The target was a methyl-accepting chemotaxis protein from the Bacillus cereus group.

Target sequence: MGEKVTLVSDIAQIIKDISSQTNILSLNAAIEAARVGEHGRGFAVVAEEVRRLANNVEDAIKKINSNVESIVKGVATVNDVNKKLQEEVIDNQEKISKTMDKFEKIVN

Starting minibinder sequence: MLENLRNILEILREISDRIQGVIKLAPPTSDPDYRPPSEAIIEFLEQKLEPLSTAIDAVEEEIEALS

The two are predicted to dock like this:
């Protein structure tokens, strides 16, 4: 359960790293494309696609964070249910033990 | 949780595909003294493909385990 949260957290960090570096590089690419003019036409295409990538990665971070939140809440719910079940098992075991003690005294 | 992992997998695959597409757009430079900014961008993106592929594989393994 915790390892699934760790996996998703690692993924969010990878996407965040890509986003921050891609934003910086896209700005530098746009500045350089403007400087080189007609000779940089092929480079201007790369710069524009890097900008589009940066926007897509930013949207992806939001979606991944939403999915991470859902996973974390689901894990917390399962843990709460497990705790309640353990308490019920312990309580039932105590009741059974007391009932069996009473039966043993009656027979003997 | 399976649906959330499938959503994450789709997002990762889309980002990987777009990164690979950008890498293929970069023309090689013919000027040995000029290093265009696209070279730095491509090098960065190439370096991120391996961690991204590892993340995709890890999510695929987790989905398989839950299926």
């Amino acid at each position: 359960m915790g390892e699934k949260v760790t996996l998703v957290s690692d993924i969010a960090q990878i996407i965040k790293d890509i986003s921050s570096q891609t934003n910086i590089l896209s700005l530098n690419a746009a500045i350089e494309a403007a400087r080189v003019g007609e000779h940089g036409r092929g480079f201007a295409v790369v710069a524009e696609e890097v900008r589009r990538l940066a926007n897509n990665v930013e949207d992806a971070i939001k979606k991944i964070n939403s999915n991470v939140e859902s996973i974390v809440k689901g894990v917390a719910t399962v843990n709460d249910v497990n705790k309640k079940l353990q308490e019920e098992v312990i309580d039932n075991q105590e009741k059974i033990s007391k009932t069996m003690d009473k039966f043993e005294k009656i027979v003997n | 949780m399976l649906e959330n992992l499938r959503n994450i997998l789709e997002i990762l695959r889309e980002i990987s595909d777009r990164i690979q597409g950008v890498i293929k757009l970069a023309p090689p430079t013919s000027d040995p003294d000029y290093r265009p900014p696209s070279e730095a961008i491509i090098e960065f993106l190439e370096q991120k493909l391996e961690p991204l592929s590892t993340a995709i594989d890890a999510v695929e393994e987790e989905i398989e385990a839950l299926s």

All structures and binding outcomes described here were computed, and none was measured.

## Step 1: I15M and S38D

Together, I15M and S38D made the modelled interaction far weaker. Binder Ile15 had rested against target Ile15, Val57 and Ala60, and binder Ser38 against target Phe43. The variant could not be placed reliably. Altered hydrophobic packing or a charge beside the aromatic ring may have been responsible.

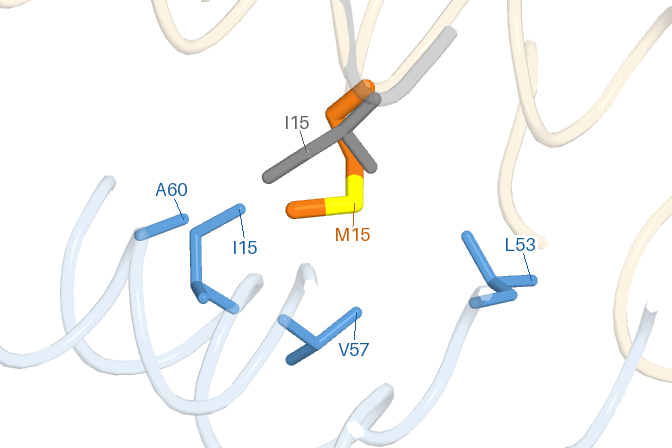
Binder substitution I15M is shown with target Ile15, Leu53, Val57 and Ala60 (old side chain gray, new orange, target residues blue). Throughout, dashed lines are the polar contacts of just the one model drawn; the description keeps to bonds found in a majority of the models.

## Step 2: N4I and L25H

With N4I and L25H, the modelled interaction weakened. Binder Asn4 had hydrogen-bonded to target Asn67, which an isoleucine side chain cannot do, and binder Leu25 had lain against target Glu49. No dependable binding geometry emerged to separate the two effects.

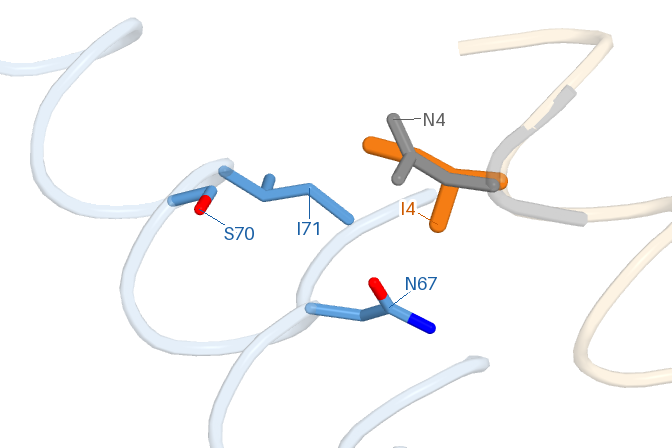
Binder substitution N4I is shown with target Asn67, Ser70 and Ile71.

## Step 3: A26L, L52R and A58S

A much weaker modelled interaction followed A26L, L52R and A58S. The original residues had only grazed target Val46, Ile15 and Leu7, respectively, and the variant's placement was uncertain. Arginine may have been a poor match for the target's nearby isoleucines, but it was not tested alone.

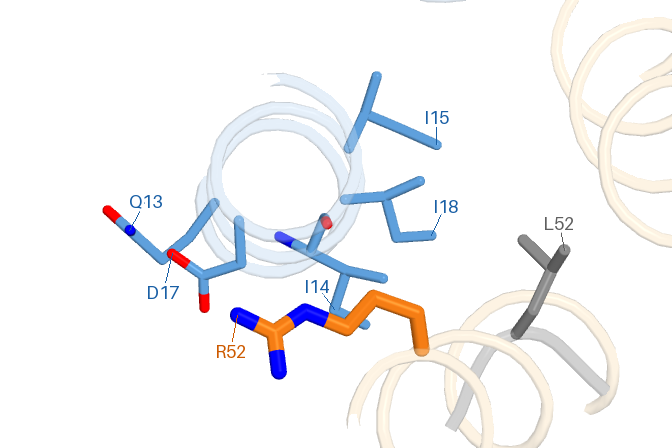
Binder substitution L52R, overlaid on the earlier design's pose, is shown with target Ile14, Ile15, Asp17 and Ile18.

## Step 4: N7S, I11L and I15V

N7S, I11L and I15V weakened the modelled interaction. On the binder's first helix, Ser7 lost the hydrogen bond that asparagine had made to target Asn67. Leu11 kept target Ala60, Lys63 and Ile64, whereas Val15 held target Val57 but lost target Ile15 and Ala60. Shorter reach at positions 7 and 15 was a plausible cause.

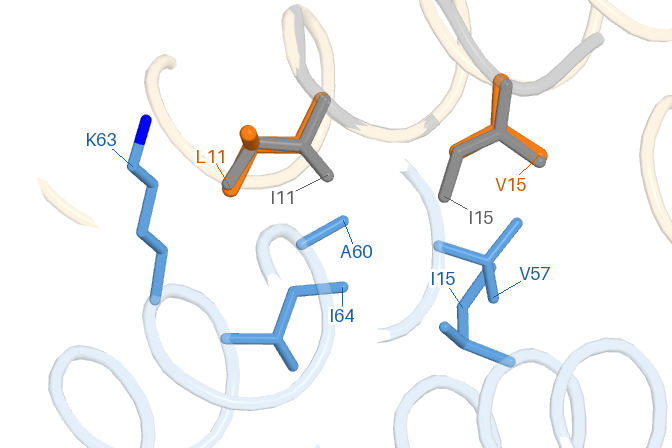
Binder substitutions I11L and I15V are shown with target Ile15, Val57, Ala60, Lys63 and Ile64.

## Step 5: I19M and S30D

The modelled interaction grew stronger with I19M and S30D, and this variant replaced the starting design as the current lead. Binder Met19 kept isoleucine's contact with target Leu53 and also reached target Ile18, as did binder Phe44. Loop position 30 had no consistent partner before or after. Methionine's longer, flexible chain may have helped, although its effect was not isolated.

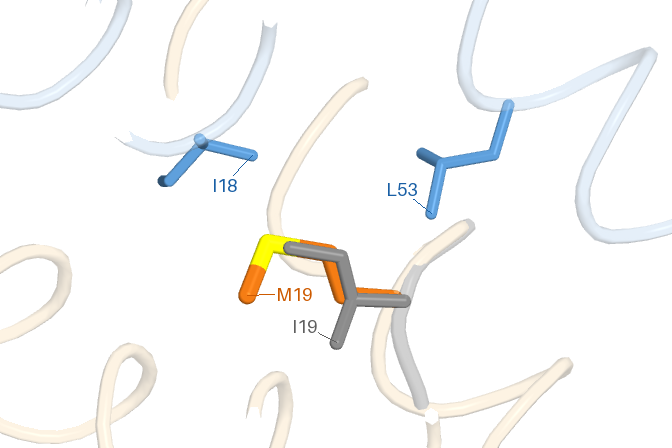
Binder substitution I19M is shown with target Ile18 and Leu53.

## Step 6: F44D and L52M

F44D and L52M gave a weaker modelled interaction than the current lead. On the second helix, binder Phe44 had covered target Ile18, Gln21 and Leu25, of which aspartate retained only Leu25. Binder Met52 met target Ile15 more fully than leucine had, but this apparently did not offset exchanging a large nonpolar ring for a small charged group.

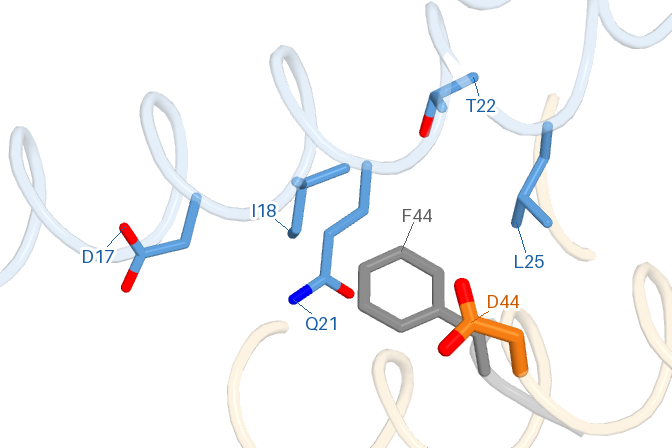
Binder substitution F44D is shown with target Ile18, Gln21 and Leu25.

## Step 7: D31E and P37A

D31E and P37A strengthened the modelled interaction, and both were carried forward. Binder Ala37 kept proline's contacts with target Glu32 and Phe43 but lost Ala29, while loop position 31 still had no regular partner. Elsewhere, binder Arg18 formed a salt bridge with target Glu49, binder Tyr34 reached target Gly40, and binder Ile41 reached target Phe43. These shifts suggested an indirect benefit.

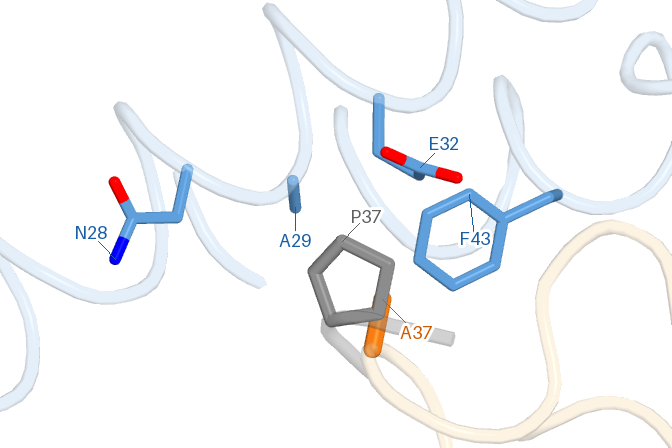
Binder substitution P37A is shown with target Ala29, Glu32 and Phe43.

## Step 8: L12T

L12T left the modelled interaction essentially unchanged and was not kept. Binder Leu12 had nestled against target Ile11 and Ile15, whereas threonine only brushed target Ile11 and Ile64. New nonpolar contacts elsewhere, including binder Leu52 with target Ile14, may have compensated.

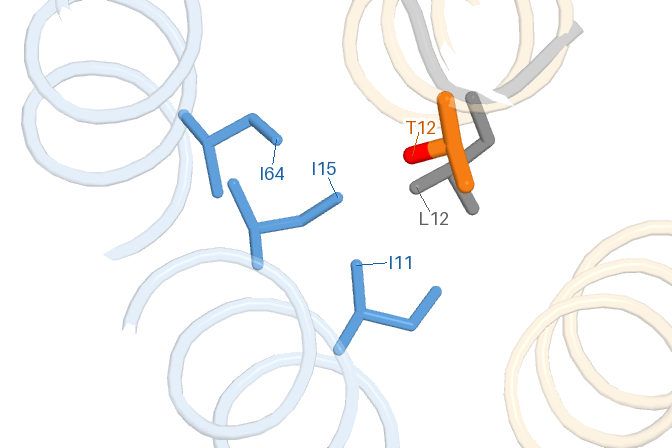
Binder substitution L12T is shown with target Ile11, Ile15 and Ile64.

## Step 9: L5M and I11V

The modelled interaction held about level with L5M and I11V, so the current lead stood. Binder Met5 firmed up leucine's marginal contacts with target Val8 and Ile71. Binder Val11, branched near the backbone like isoleucine, preserved the packing against target Ala60, Lys63 and Ile64.

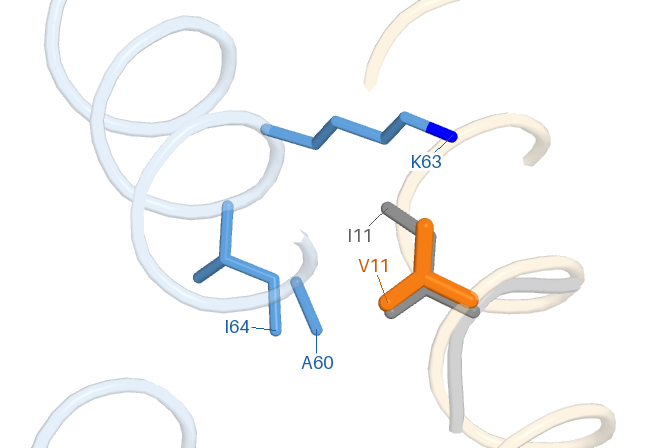
Binder substitution I11V is shown with target Ala60, Lys63 and Ile64.

## Step 10: S38A, A55L and A65E

S38A, A55L and A65E produced a stronger modelled interaction and a new current lead. Binder Ala38 sat against target Phe43, which serine had by then only skimmed. Binder Leu55 turned alanine's faint contacts with target Ile11 and Ile14 into full packing and also reached target Asp10. Position 65 remained without a lasting partner. Added nonpolar contact probably helped, even though binder Arg18 lost its salt bridge.

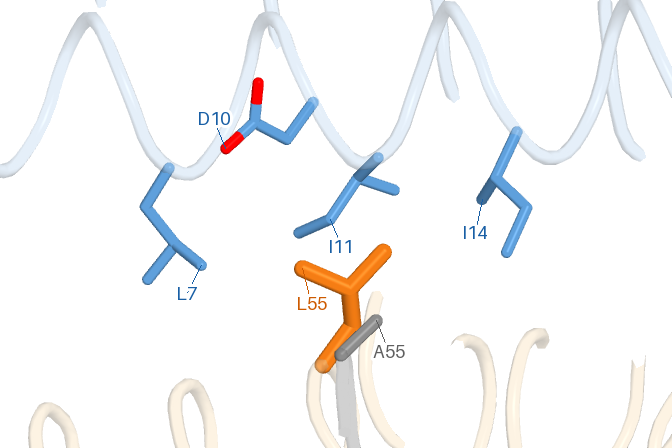
Binder substitution A55L is shown with target Asp10, Ile11 and Ile14.

## Step 11: L12N and A38L

The modelled interaction became far weaker with L12N and A38L. Binder Leu12 had contacted target Ile11 and Ile15, and binder Ala38 target Phe43, but the variant had no well-defined pose. Because threonine had been tolerated at position 12, losing leucine was an incomplete explanation. Asparagine's greater polarity or crowding at position 38 may have contributed.

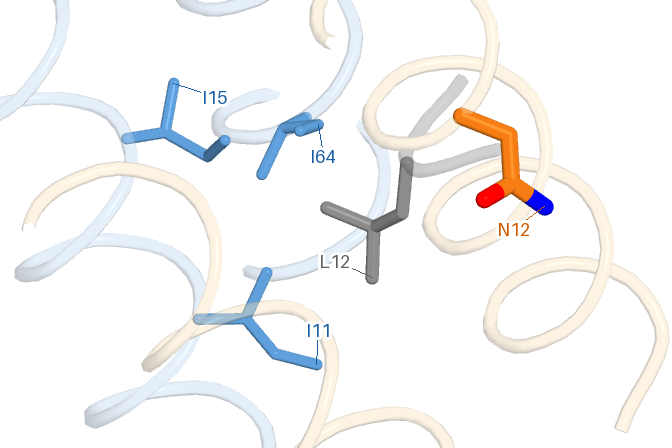
Binder substitution L12N, overlaid on the earlier design's pose, is shown with target Ile11, Ile15 and Ile64.

## Step 12: L12E and L45G

L12E and L45G sharply weakened the modelled interaction. Both binder leucines had faced hydrophobic target residues, Leu12 at Ile11 and Ile15 and Leu45 at Leu53, and the new complex could not be modelled with confidence. Burying glutamate is costly, and glycine removes packing and tends to destabilize helices, so either could have caused the decline.

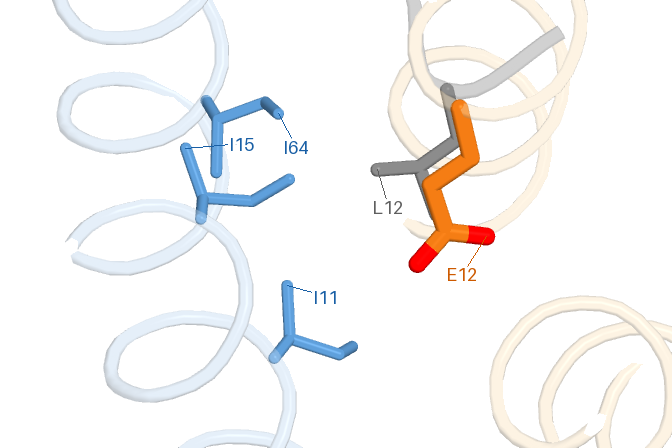
Binder substitution L12E is shown with target Ile11, Ile15 and Ile64.

## Step 13: P51I

P51I alone made the modelled interaction stronger and joined the current lead. Binder Pro51 had pressed against target Ile14, yet isoleucine only lightly touched Ile14 and Ile18, so local packing did not explain the gain. Removing proline may have let the second helix settle differently: binder Phe44, Lys48 and Glu62 gained target Thr22, a hydrogen bond to Gln21, and Leu7, respectively. The first helix lost some contacts, including that of Met19 with target Ile18.

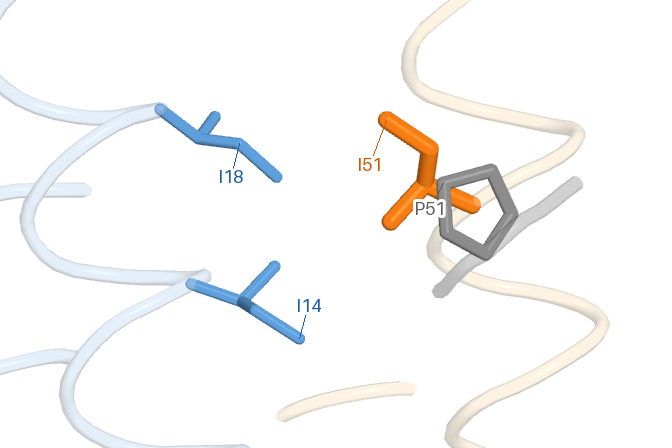
Binder substitution P51I is shown with target Ile14 and Ile18.

## Step 14: I11L and F44H

After I11L and F44H, the modelled interaction was weaker. Binder Leu11 kept isoleucine's partners, target Ala60, Lys63 and Ile64. Binder His44 retained target Gln21 and Leu25 but lost Thr22. A smaller, more polar ring may have fitted less well, although I11L had also been part of the weaker variant in step 4.

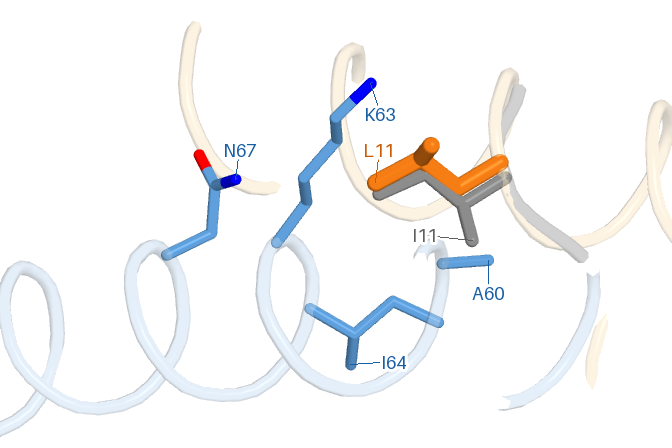
Binder substitution I11L is shown with target Ala60, Lys63, Ile64 and Asn67.

## Step 15: N7L and Y34F

N7L and Y34F left the modelled interaction much weaker. Binder Leu7 could not reproduce asparagine's hydrogen bond to target Asn67 and scarcely reached it. In the loop, binder Phe34 kept target Gly40 and Phe43 and added Val36 and His39, while binder Asp33 lost its backbone hydrogen bond to target Arg35. Together with step 4, this pointed to Asn7 as important, without isolating it.

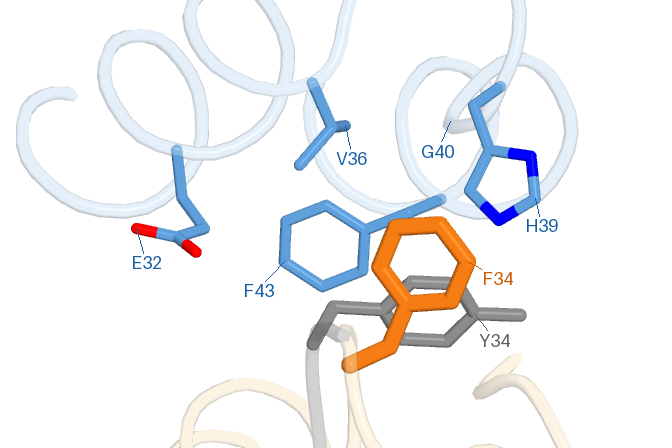
Binder substitution Y34F is shown with target Val36, His39, Gly40 and Phe43.

## Step 16: Y34G and A58V

Y34G and A58V made little difference to the modelled interaction and were not adopted. Binder Gly34 gave up target Gly40 and most contact with Phe43, while binder Val58 closed on target Leu7, which alanine had hardly reached. Binder Glu31 also gained a hydrogen bond to the backbone of target Gly42. Such gains may have balanced the loss of the ring.

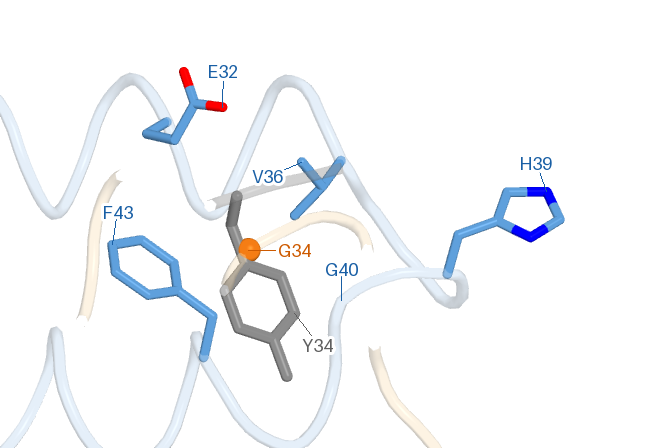
Binder substitution Y34G is shown with target Gly40 and Phe43.

## Final design and target preferences

The best design came from step 13 and carried I19M, S30D, D31E, P37A, S38A, P51I, A55L and A65E. Its interface was modelled with confidence, and its predicted binding was far stronger than that of the starting design.

Final sequence: MLENLRNILEILREISDRMQGVIKLAPPTDEPDYRPAAEAIIEFLEQKLEILSTLIDAVEEEIEELS

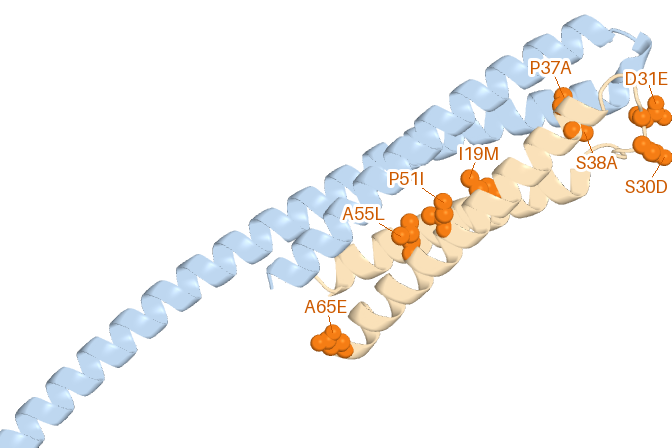
The final complex is shown with the target in pale blue, the binder in pale orange and side chains that differ from the start as orange spheres.

The predictions favored nonpolar side chains along the target's helices. Binder Ile11, Leu12, Ile15 and Met19 covered target Ile11, Ile15, Leu53, Ala60 and Ile64. On the second helix, binder Phe44 lay over target Gln21, Thr22 and Leu25, and binder Leu55 over target Ile11, Ile14 and Ile15. Small residues at binder positions 37 and 38 suited target Phe43, and isoleucine was preferred to proline at 51. Polar contacts complemented this packing: binder Asn4 and Asn7 with target Asn67, binder Lys48 with target Gln21, and binder Glu62 with target Lys4.

The predictions tolerated binder Val11, Thr12 and Gly34. They disfavored variants that replaced Asn4, Asn7, Ile15, Phe44 or Leu45, or introduced leucine at 11, asparagine or glutamate at 12, aspartate or leucine at 38, or arginine at 52. Each of these came with other substitutions, so the individual cautions remained inferences.